# Tuning a nanobody against the GIY-YIG domain of UvrC

The target was the GIY-YIG domain of UvrABC system protein C (UvrC) from Vibrio parahaemolyticus serotype O3:K6. UvrC cuts damaged DNA during nucleotide excision repair.

Target sequence: HQPGVYRMYNADAVVIYVGKAKDLQKRLSSYFRKKVDSEKTRALVSNIAKIDVTVTHTETEALILEHNYIKQYLPKYNV

The site combined a strand, running from target Ala49 to Val53, with a helical face carrying Gln25, Leu28, Ser29 and Phe32. Nearby lay target Val45 and Ser46, also helical, and the loop residues Ala11, Asp12 and Ile48.

Starting nanobody: QGQLVESGGGLVQPGGSLRLSCADAGDFTWWPYMAWYRQAPGKERELVARIDAGEYTDYADFVKGRFTISRDNAKSTLYLQMNSLKPEDTAMYYCARLLRRDSDDGYWGQGTRVTVSA

The two are predicted to dock like this:
């Protein structure tokens, strides 16, 4: 159970979503289940070409890193 | 050019066993699916087994319960336990990391050769 932040990239290597989780494996797995609950999430997933993860030591570190990445990349799907 | 390293292949007699391993060399990329494929000379590459992040497994029909796919999440290592091997299992075996269930838009190892013969 590893907390951290993830960045989702599209085919042009643009960051399109940033998120954080207490359990990166469980959170990221939920995006790729056969049945996805929301239309917005399906649109996001259809555009993903790569996912990078950054494991943090604490949830507070994950929150700060997530915030910094969102400000840095202004990802299309975070608003 | 993959960062995946397969091992455990070799020459074995019919009815024998091998355990294939596939290690990742420290990539930051997360993959929802891991799989073993095989390709015999003159044949198309075919899925042997696939495991997802929820540990749901999927096997090709020819496996017939003889092979078991597993993963060690802590070490990012994928295994294939191969029992009751037959000459028709002779092939190059490839480890793969896949983003999508029905696509090969991930990356692949260089393969490890399995030869089953008397």
């Amino acid at each position: 159970h590893q907390p951290g932040v993830y960045r989702m990239y599209n085919a042009d290597a643009v960051v399109i979503y940033v998120g954080k989780a207490k359990d990166l494996q469980k959170r990221l797995s939920s995006y790729f289940r056969k049945k996805v609950d929301s239309e917005k999430t399906r649109a996001l997933v259809s555009n993903i070409a790569k996912i990078d993860v950054t494991v943090t030591h604490t949830e507070t570190e994950a929150l700060i890193l997530e915030h910094n990445y969102i400000k840095q990349y202004l990802p299309k799907y975070n608003v | 050019q993959g960062q995946l390293v397969e091992s455990g292949g070799g020459l074995v007699q019919p009815g024998g066993s091998l355990r294939l391993s596939c290690a990742d060399a420290g990539d930051f990329t997360w993959w929802p699916y891991m799989a073993w494929y095989r390709q015999a000379p003159g044949k198309e590459r075919e899925l042997v087994a696939r495991i997802d992040a929820g540990e749901y497994t999927d096997y090709a029909d020819f496996v017939k319960g003889r092979f078991t796919i597993s993963r060690d999440n802590a070490k990012s290592t994928l295994y294939l336990q191969m029992n009751s091997l037959k000459p028709e299992d002779t092939a190059m075996y490839y480890c793969a990391r896949l983003l999508r269930r029905d696509s090969d838009d991930g990356y692949w190892g260089q393969g490890t050769r399995v030869t089953v013969s008397a």

Residues are numbered sequentially along each chain, without an antibody numbering scheme. Every structure here was predicted and every binding outcome inferred from those predictions, with nothing measured.

At the start, the binder's CDR1 loop made backbone hydrogen bonds to the target strand through Phe28 and Trp30, while Leu99 and Arg100 reached in from CDR3. Each design was built on the running best, initially this nanobody, and ranked against it.

## 1. F28Y and Y33F

The variant with F28Y and Y33F was predicted to lower affinity. In CDR1, binder Phe28 had made a backbone hydrogen bond with target Val53, while binder Tyr33 only grazed target Phe32. The swaps added a hydroxyl to one ring and removed one from the other. The new design could not be placed reliably on the target, so the contacts did not reveal which swap mattered.

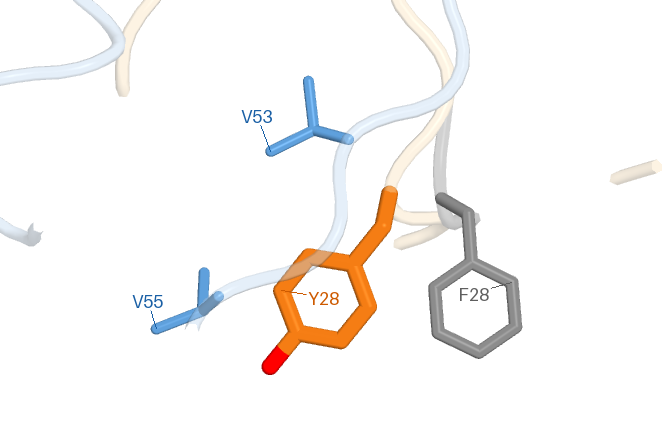
F28Y beside target Val53 and Val55, with the old side chain in gray, the new one in orange and target residues in blue. These views use one predicted model apiece and draw its polar contacts as dashes; the discussion ignores those that don't recur across predictions.

## 2. T29W and R100S

With T29W and R100S, the modelled complex seemed far more loosely bound. Binder Thr29 had rested on target Lys50 and hydrogen-bonded to target Asp52, and binder Arg100 had bonded to the target backbone at Val45 and Ile48. No dependable pose emerged. Tryptophan may have been too bulky beside the strand, or serine too short to reach the backbone, but the effects could not be separated.

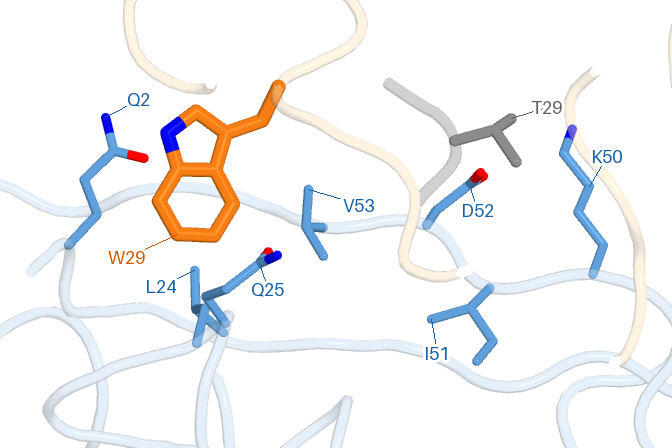
T29W laid onto the earlier design's pose, near target Lys50, Ile51, Asp52 and Val53.

## 3. L99S

In silico, L99S sharply lowered affinity for the target. Leu99 in CDR3 had lain against target Ala49, and with serine there the binder's placement became uncertain. A small polar side chain probably could not replace leucine's hydrophobic cover over the alanine methyl group.

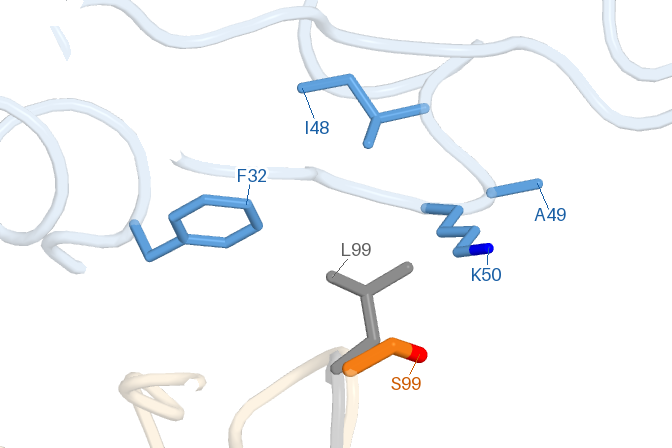
L99S laid onto the earlier design's pose, with target Phe32, Ile48, Ala49 and Lys50.

## 4. W30Y and R100Y

Against the running best, the predicted outcome for W30Y with R100Y was a large loss. Binder Trp30 had touched target Leu28, Ser29, Phe32, Ile51 and Val53 and hydrogen-bonded to Gln25. Tyrosine offers less surface there, and at position 100 it lacks arginine's flexible reach and multiple hydrogen-bond donors. Either swap could have been responsible, and there was no trustworthy structure to inspect.

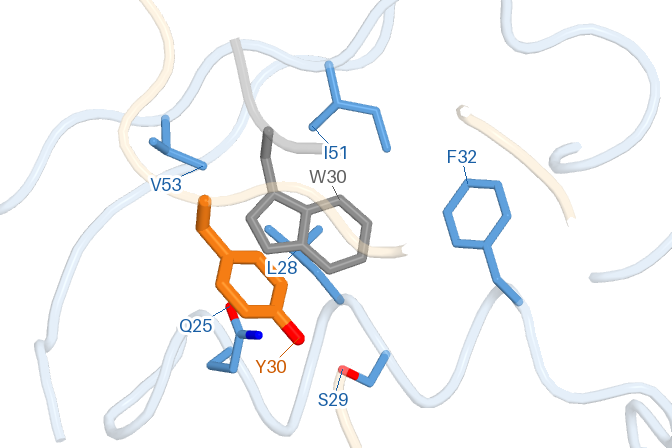
W30Y laid onto the earlier design's pose, among target Gln25, Leu28, Ser29, Phe32, Ile51 and Val53.

## 5. P32G

After P32G, the complex was predicted to form far less readily. Binder Pro32 in CDR1 had sat against the ring of target Phe32, whereas the glycine design found no convincing pose. Proline both supplies a nonpolar surface and stiffens a loop, so glycine may have cost CDR1 its shape as well as a contact. The starting nanobody remained the running best.

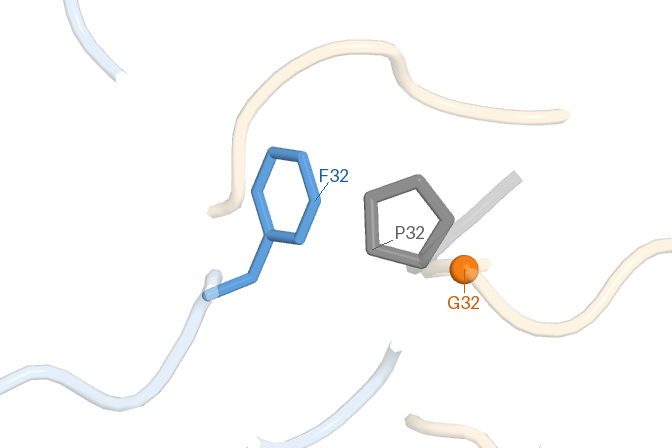
P32G laid onto the earlier design's pose, next to target Phe32.

## 6. Y33R

What Y33R did to predicted binding was strengthen it. Where binder Tyr33 had merely brushed target Phe32, Arg33 hydrogen-bonded to the target backbone at Val45, Ser46 and Ile48. Exposed carbonyls near the end of a helix are natural partners for arginine's positive tip, which plausibly explained the gain.

Elsewhere, binder Pro32 picked up target Ile48, and binder Arg100 gained contact with target Ala11 and a salt bridge to Asp12, while binder Trp30 lost target Ser29. This design became the running best.

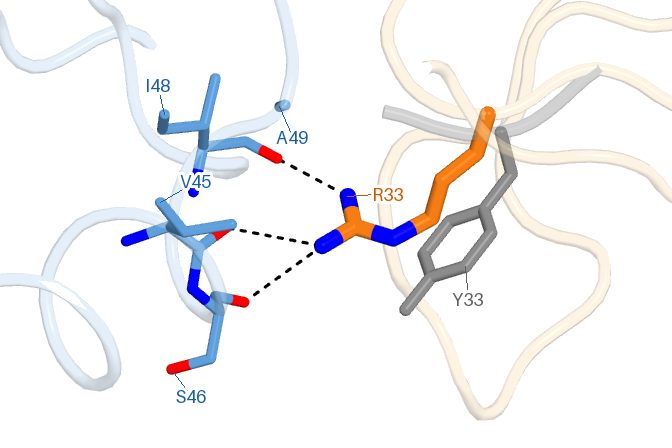
Y33R with the old binder laid onto the new pose, beside target Val45, Ser46, Ile48 and Ala49.

## 7. F28M

Variant F28M was predicted to preserve affinity. Binder Met28 made the same backbone hydrogen bond with target Val53 as phenylalanine had. That bond needs no particular side chain, which may be why trading a ring for a flexible chain mattered little. The swap was not kept.

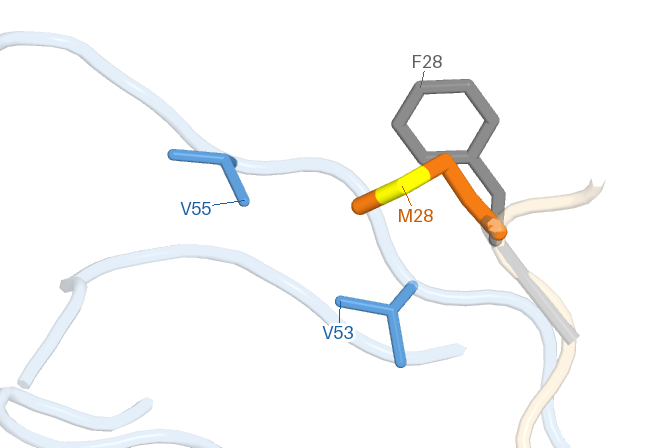
F28M alongside target Val53 and Val55.

## 8. W30I and Y56N

With W30I and Y56N, the modelled complex seemed about as tightly bound. Binder Ile30 kept the backbone bond to target Ile51 but exchanged tryptophan's packing against target Leu28, Phe32 and Ile51 for contact with Val53. In CDR2, Asn56 still touched target Lys34 and added a hydrogen bond to the backbone of target Phe32, while binder Arg100 lost its salt bridge. Gains and losses may have cancelled, and the running best stayed unchanged.

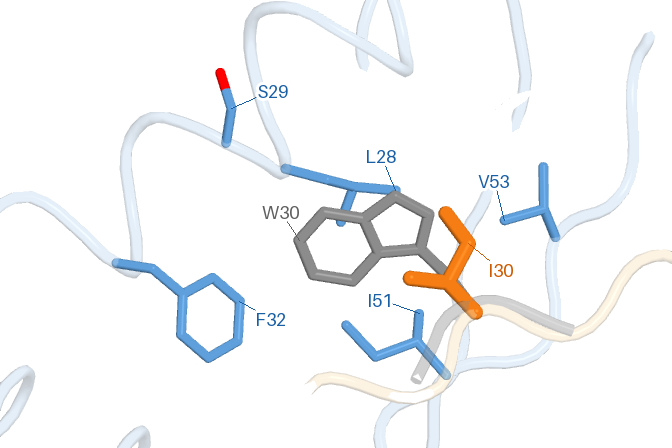
W30I among target Leu28, Ser29, Phe32, Ile51 and Val53.

## 9. F28N and W30I

In silico, F28N together with W30I raised affinity. Both binder positions kept their backbone bonds to the target strand, and Ile30 again gave up the broad tryptophan contacts for target Val53. Binder Pro32 lost touch with target Ile48 and Ala49.

These contacts did not explain the gain, and neither swap was tested alone. The result did suggest that the strand pairing needed no aromatic ring at either position. Both swaps joined Y33R in the running best.

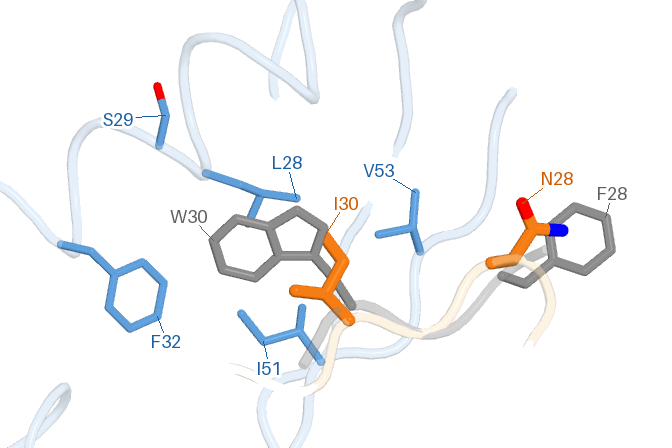
W30I and F28N with target Leu28, Ser29, Phe32, Ile51 and Val53.

## 10. A53G and Y56A

Compared with the running best, the computed outcome for A53G with Y56A was a wash. In CDR2, Ala53 had leaned on target Phe32, which glycine hardly reached, and Ala56 lost tyrosine's contact with target Lys34. Binder Leu99 also slipped off target Ala49. The two CDR2 side chains apparently contributed little as they stood, and neither swap was carried forward.

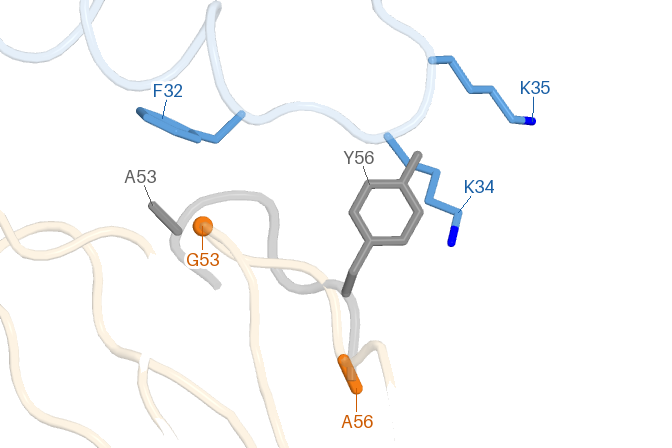
A53G and Y56A near target Phe32, Lys34 and Lys35.

## 11. R33T

After R33T, the complex was expected to form far less readily. Binder Arg33 had been hydrogen-bonding to the target backbone at Val45 and Ile48, and the threonine design had no reliable pose. Threonine can donate a hydrogen bond, but it is uncharged and was probably too short to span the gap.

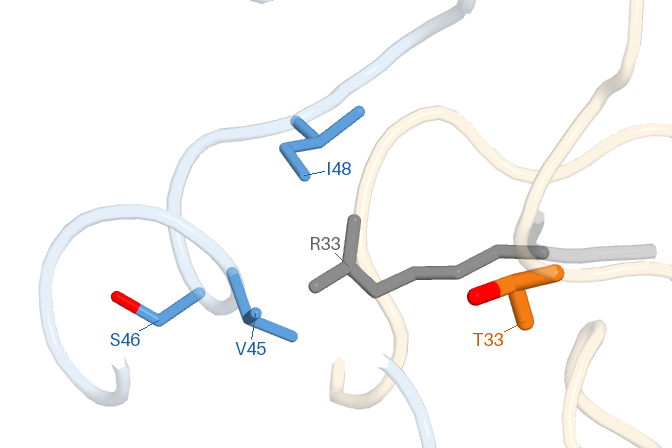
R33T beside target Val45, Ser46 and Ile48.

## 12. R33Y

What R33Y did to predicted binding was weaken it greatly. The restored tyrosine settled against target Phe32 and made neither of arginine's backbone bonds. Binder Pro32 and binder Asp52 gained contacts, but binder Tyr56, Leu99 and Arg100 lost their packing against target Lys34, Ala49 and Ala11, respectively. Extra packing seemed a poor substitute for the arginine's polar anchor.

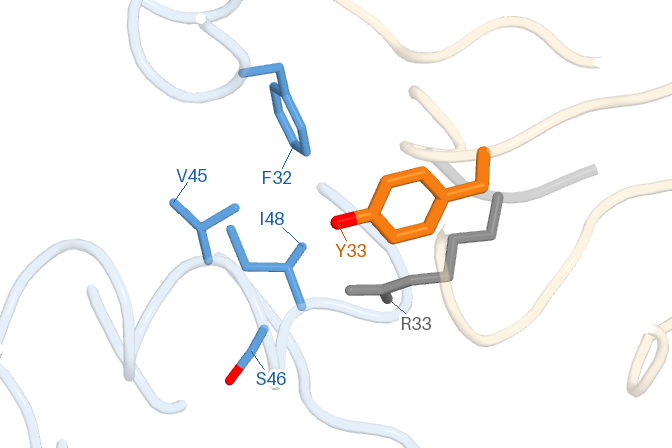
R33Y with target Phe32, Val45, Ser46 and Ile48.

## 13. R100K

Variant R100K was computed to be affinity-lowering. Binder Lys100 kept the positive charge and the contact with target Ala11 but lost the salt bridge to target Asp12, and binder Tyr56 left target Lys34. Arginine's broad, flat tip may have suited this loop better. The salt bridge was probably not the whole story, since design 8 had lost it at no net cost.

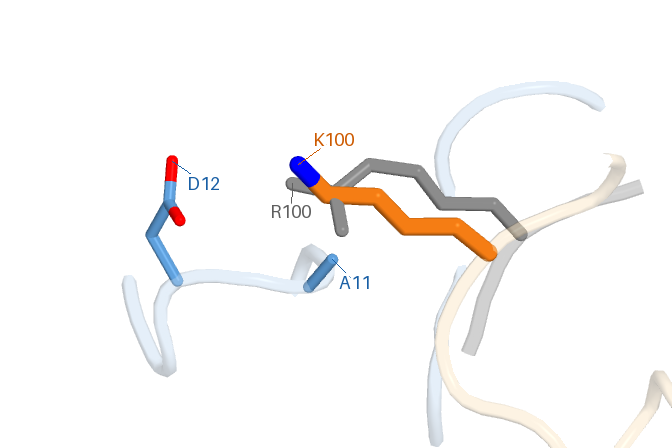
R100K next to target Ala11 and Asp12.

## 14. R33L and L99Y

With R33L and L99Y, the predicted complex seemed far more loosely bound. No credible pose remained. A leucine side chain cannot supply binder Arg33's hydrogen bonds to target Val45 and Ile48, and tyrosine may have crowded the spot where binder Leu99 met target Ala49. Earlier swaps at position 33 made R33L a likely contributor, though its share here was unknown.

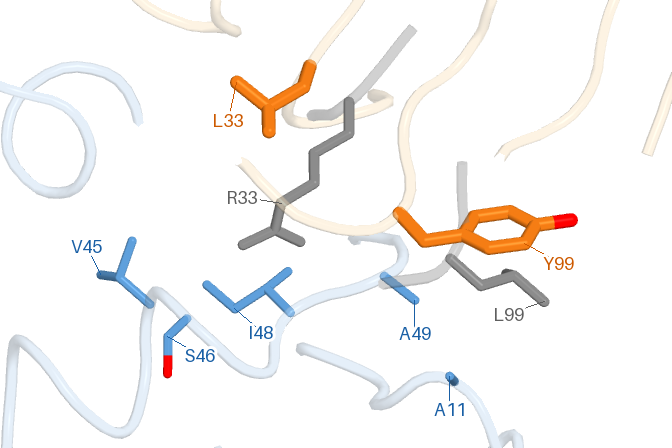
R33L and L99Y with target Ala11, Val45, Ser46, Ile48 and Ala49.

## 15. A53L

In silico, A53L raised affinity for the target. Binder Ala53 had reached only target Phe32, whereas leucine spread across Leu28, Ser29 and Phe32, the helical patch once touched by binder Trp30. Binder Asn28 also gained packing against target Val53, as did binder Asp52 against target Phe32. Burying more of this largely nonpolar face was the likely benefit, and A53L entered the running best.

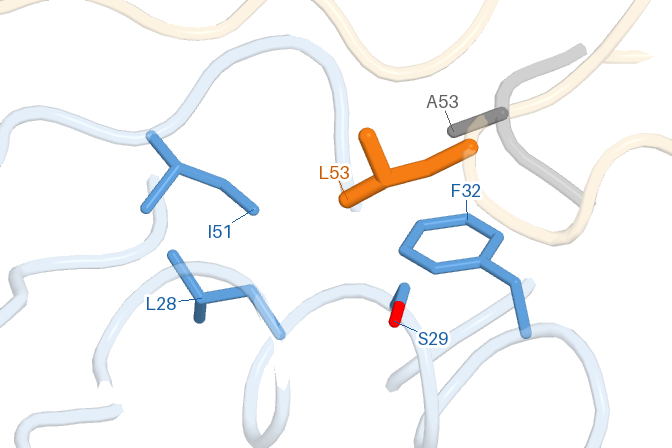
A53L among target Leu28, Ser29, Phe32 and Ile51.

## 16. W31Y

Relative to the running best, the predicted outcome for W31Y was a loss. Both rings at this CDR1 position lay against target Lys50, while neighbouring binder Pro32 shifted from target Ile51 to Ala49. The larger tryptophan may have covered the lysine or positioned the loop better, although the contacts gave only weak clues.

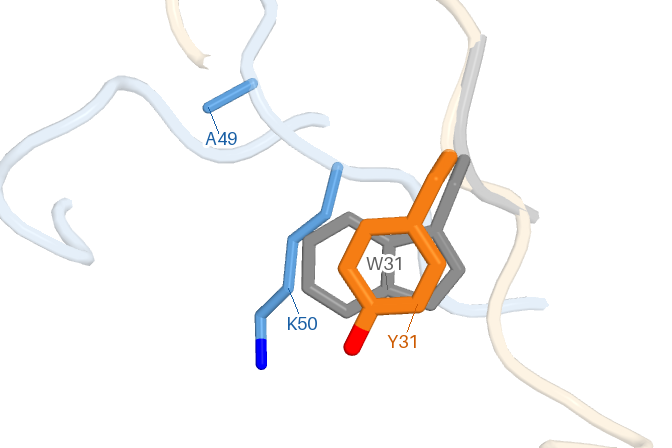
W31Y beside target Ala49 and Lys50.

## 17. L53I

After L53I, the complex was predicted to form far less readily. Binder Ile53 held on to target Phe32 but lost Leu28 and Ser29. Isoleucine matches leucine in size and is similarly hydrophobic, but branches closer to the backbone, so shape probably decided how well it covered the helix. Leucine stayed.

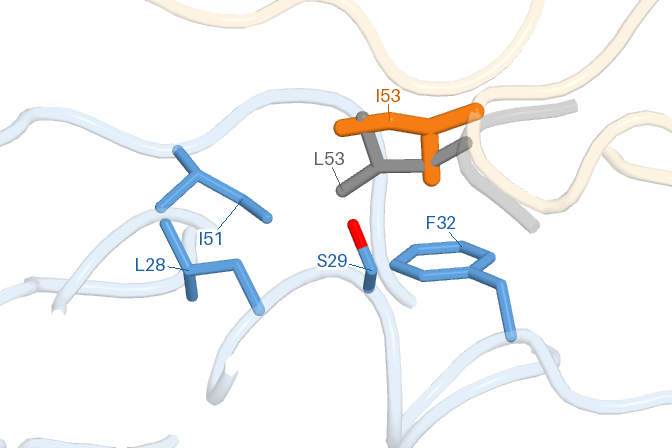
L53I among target Leu28, Ser29, Phe32 and Ile51.

## What this target wants from a binder

The best of the series was design 15, carrying F28N, W30I, Y33R and A53L. It had a confidently modelled interface and ranked far above the start in predicted binding.

Final sequence: QGQLVESGGGLVQPGGSLRLSCADAGDNTIWPRMAWYRQAPGKERELVARIDLGEYTDYADFVKGRFTISRDNAKSTLYLQMNSLKPEDTAMYYCARLLRRDSDDGYWGQGTRVTVSA

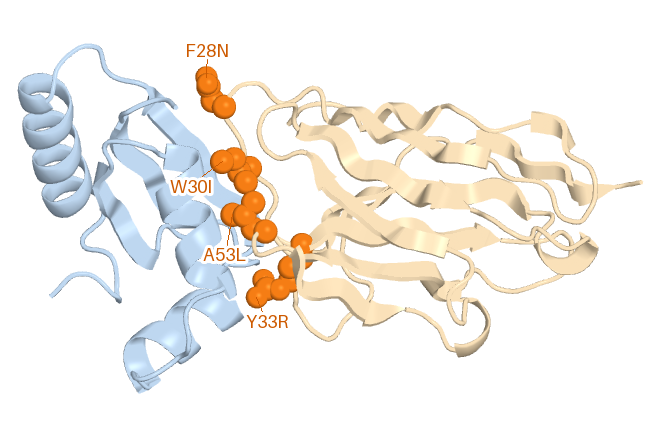
The whole final complex, with the target in pale blue, the binder in pale orange and side chains that differ from the start as orange spheres.

The predictions favored a CDR1 that paired with the target strand through the backbone of binder positions 28 and 30, where asparagine and isoleucine together outranked the starting aromatics. Around them, binder Thr29 bonded to target Asp52, binder Trp31 covered target Lys50, and a rigid binder Pro32 met target Phe32 and Ile51.

Beyond the strand, they favored arginine at binder position 33 to reach the backbone of target Val45 and Ile48, and leucine at binder position 53 to cover target Leu28, Ser29 and Phe32. In CDR3, they preferred hydrophobic Leu99 over target Ala49 and Arg100 beside target Ala11. Binder position 56 appeared tolerant.

The swaps to avoid, by these predictions, were uncharged residues at binder position 33, glycine at 32 and serine at 99. Even close substitutes fell short: lysine at 100, tyrosine at 31 and especially isoleucine at 53.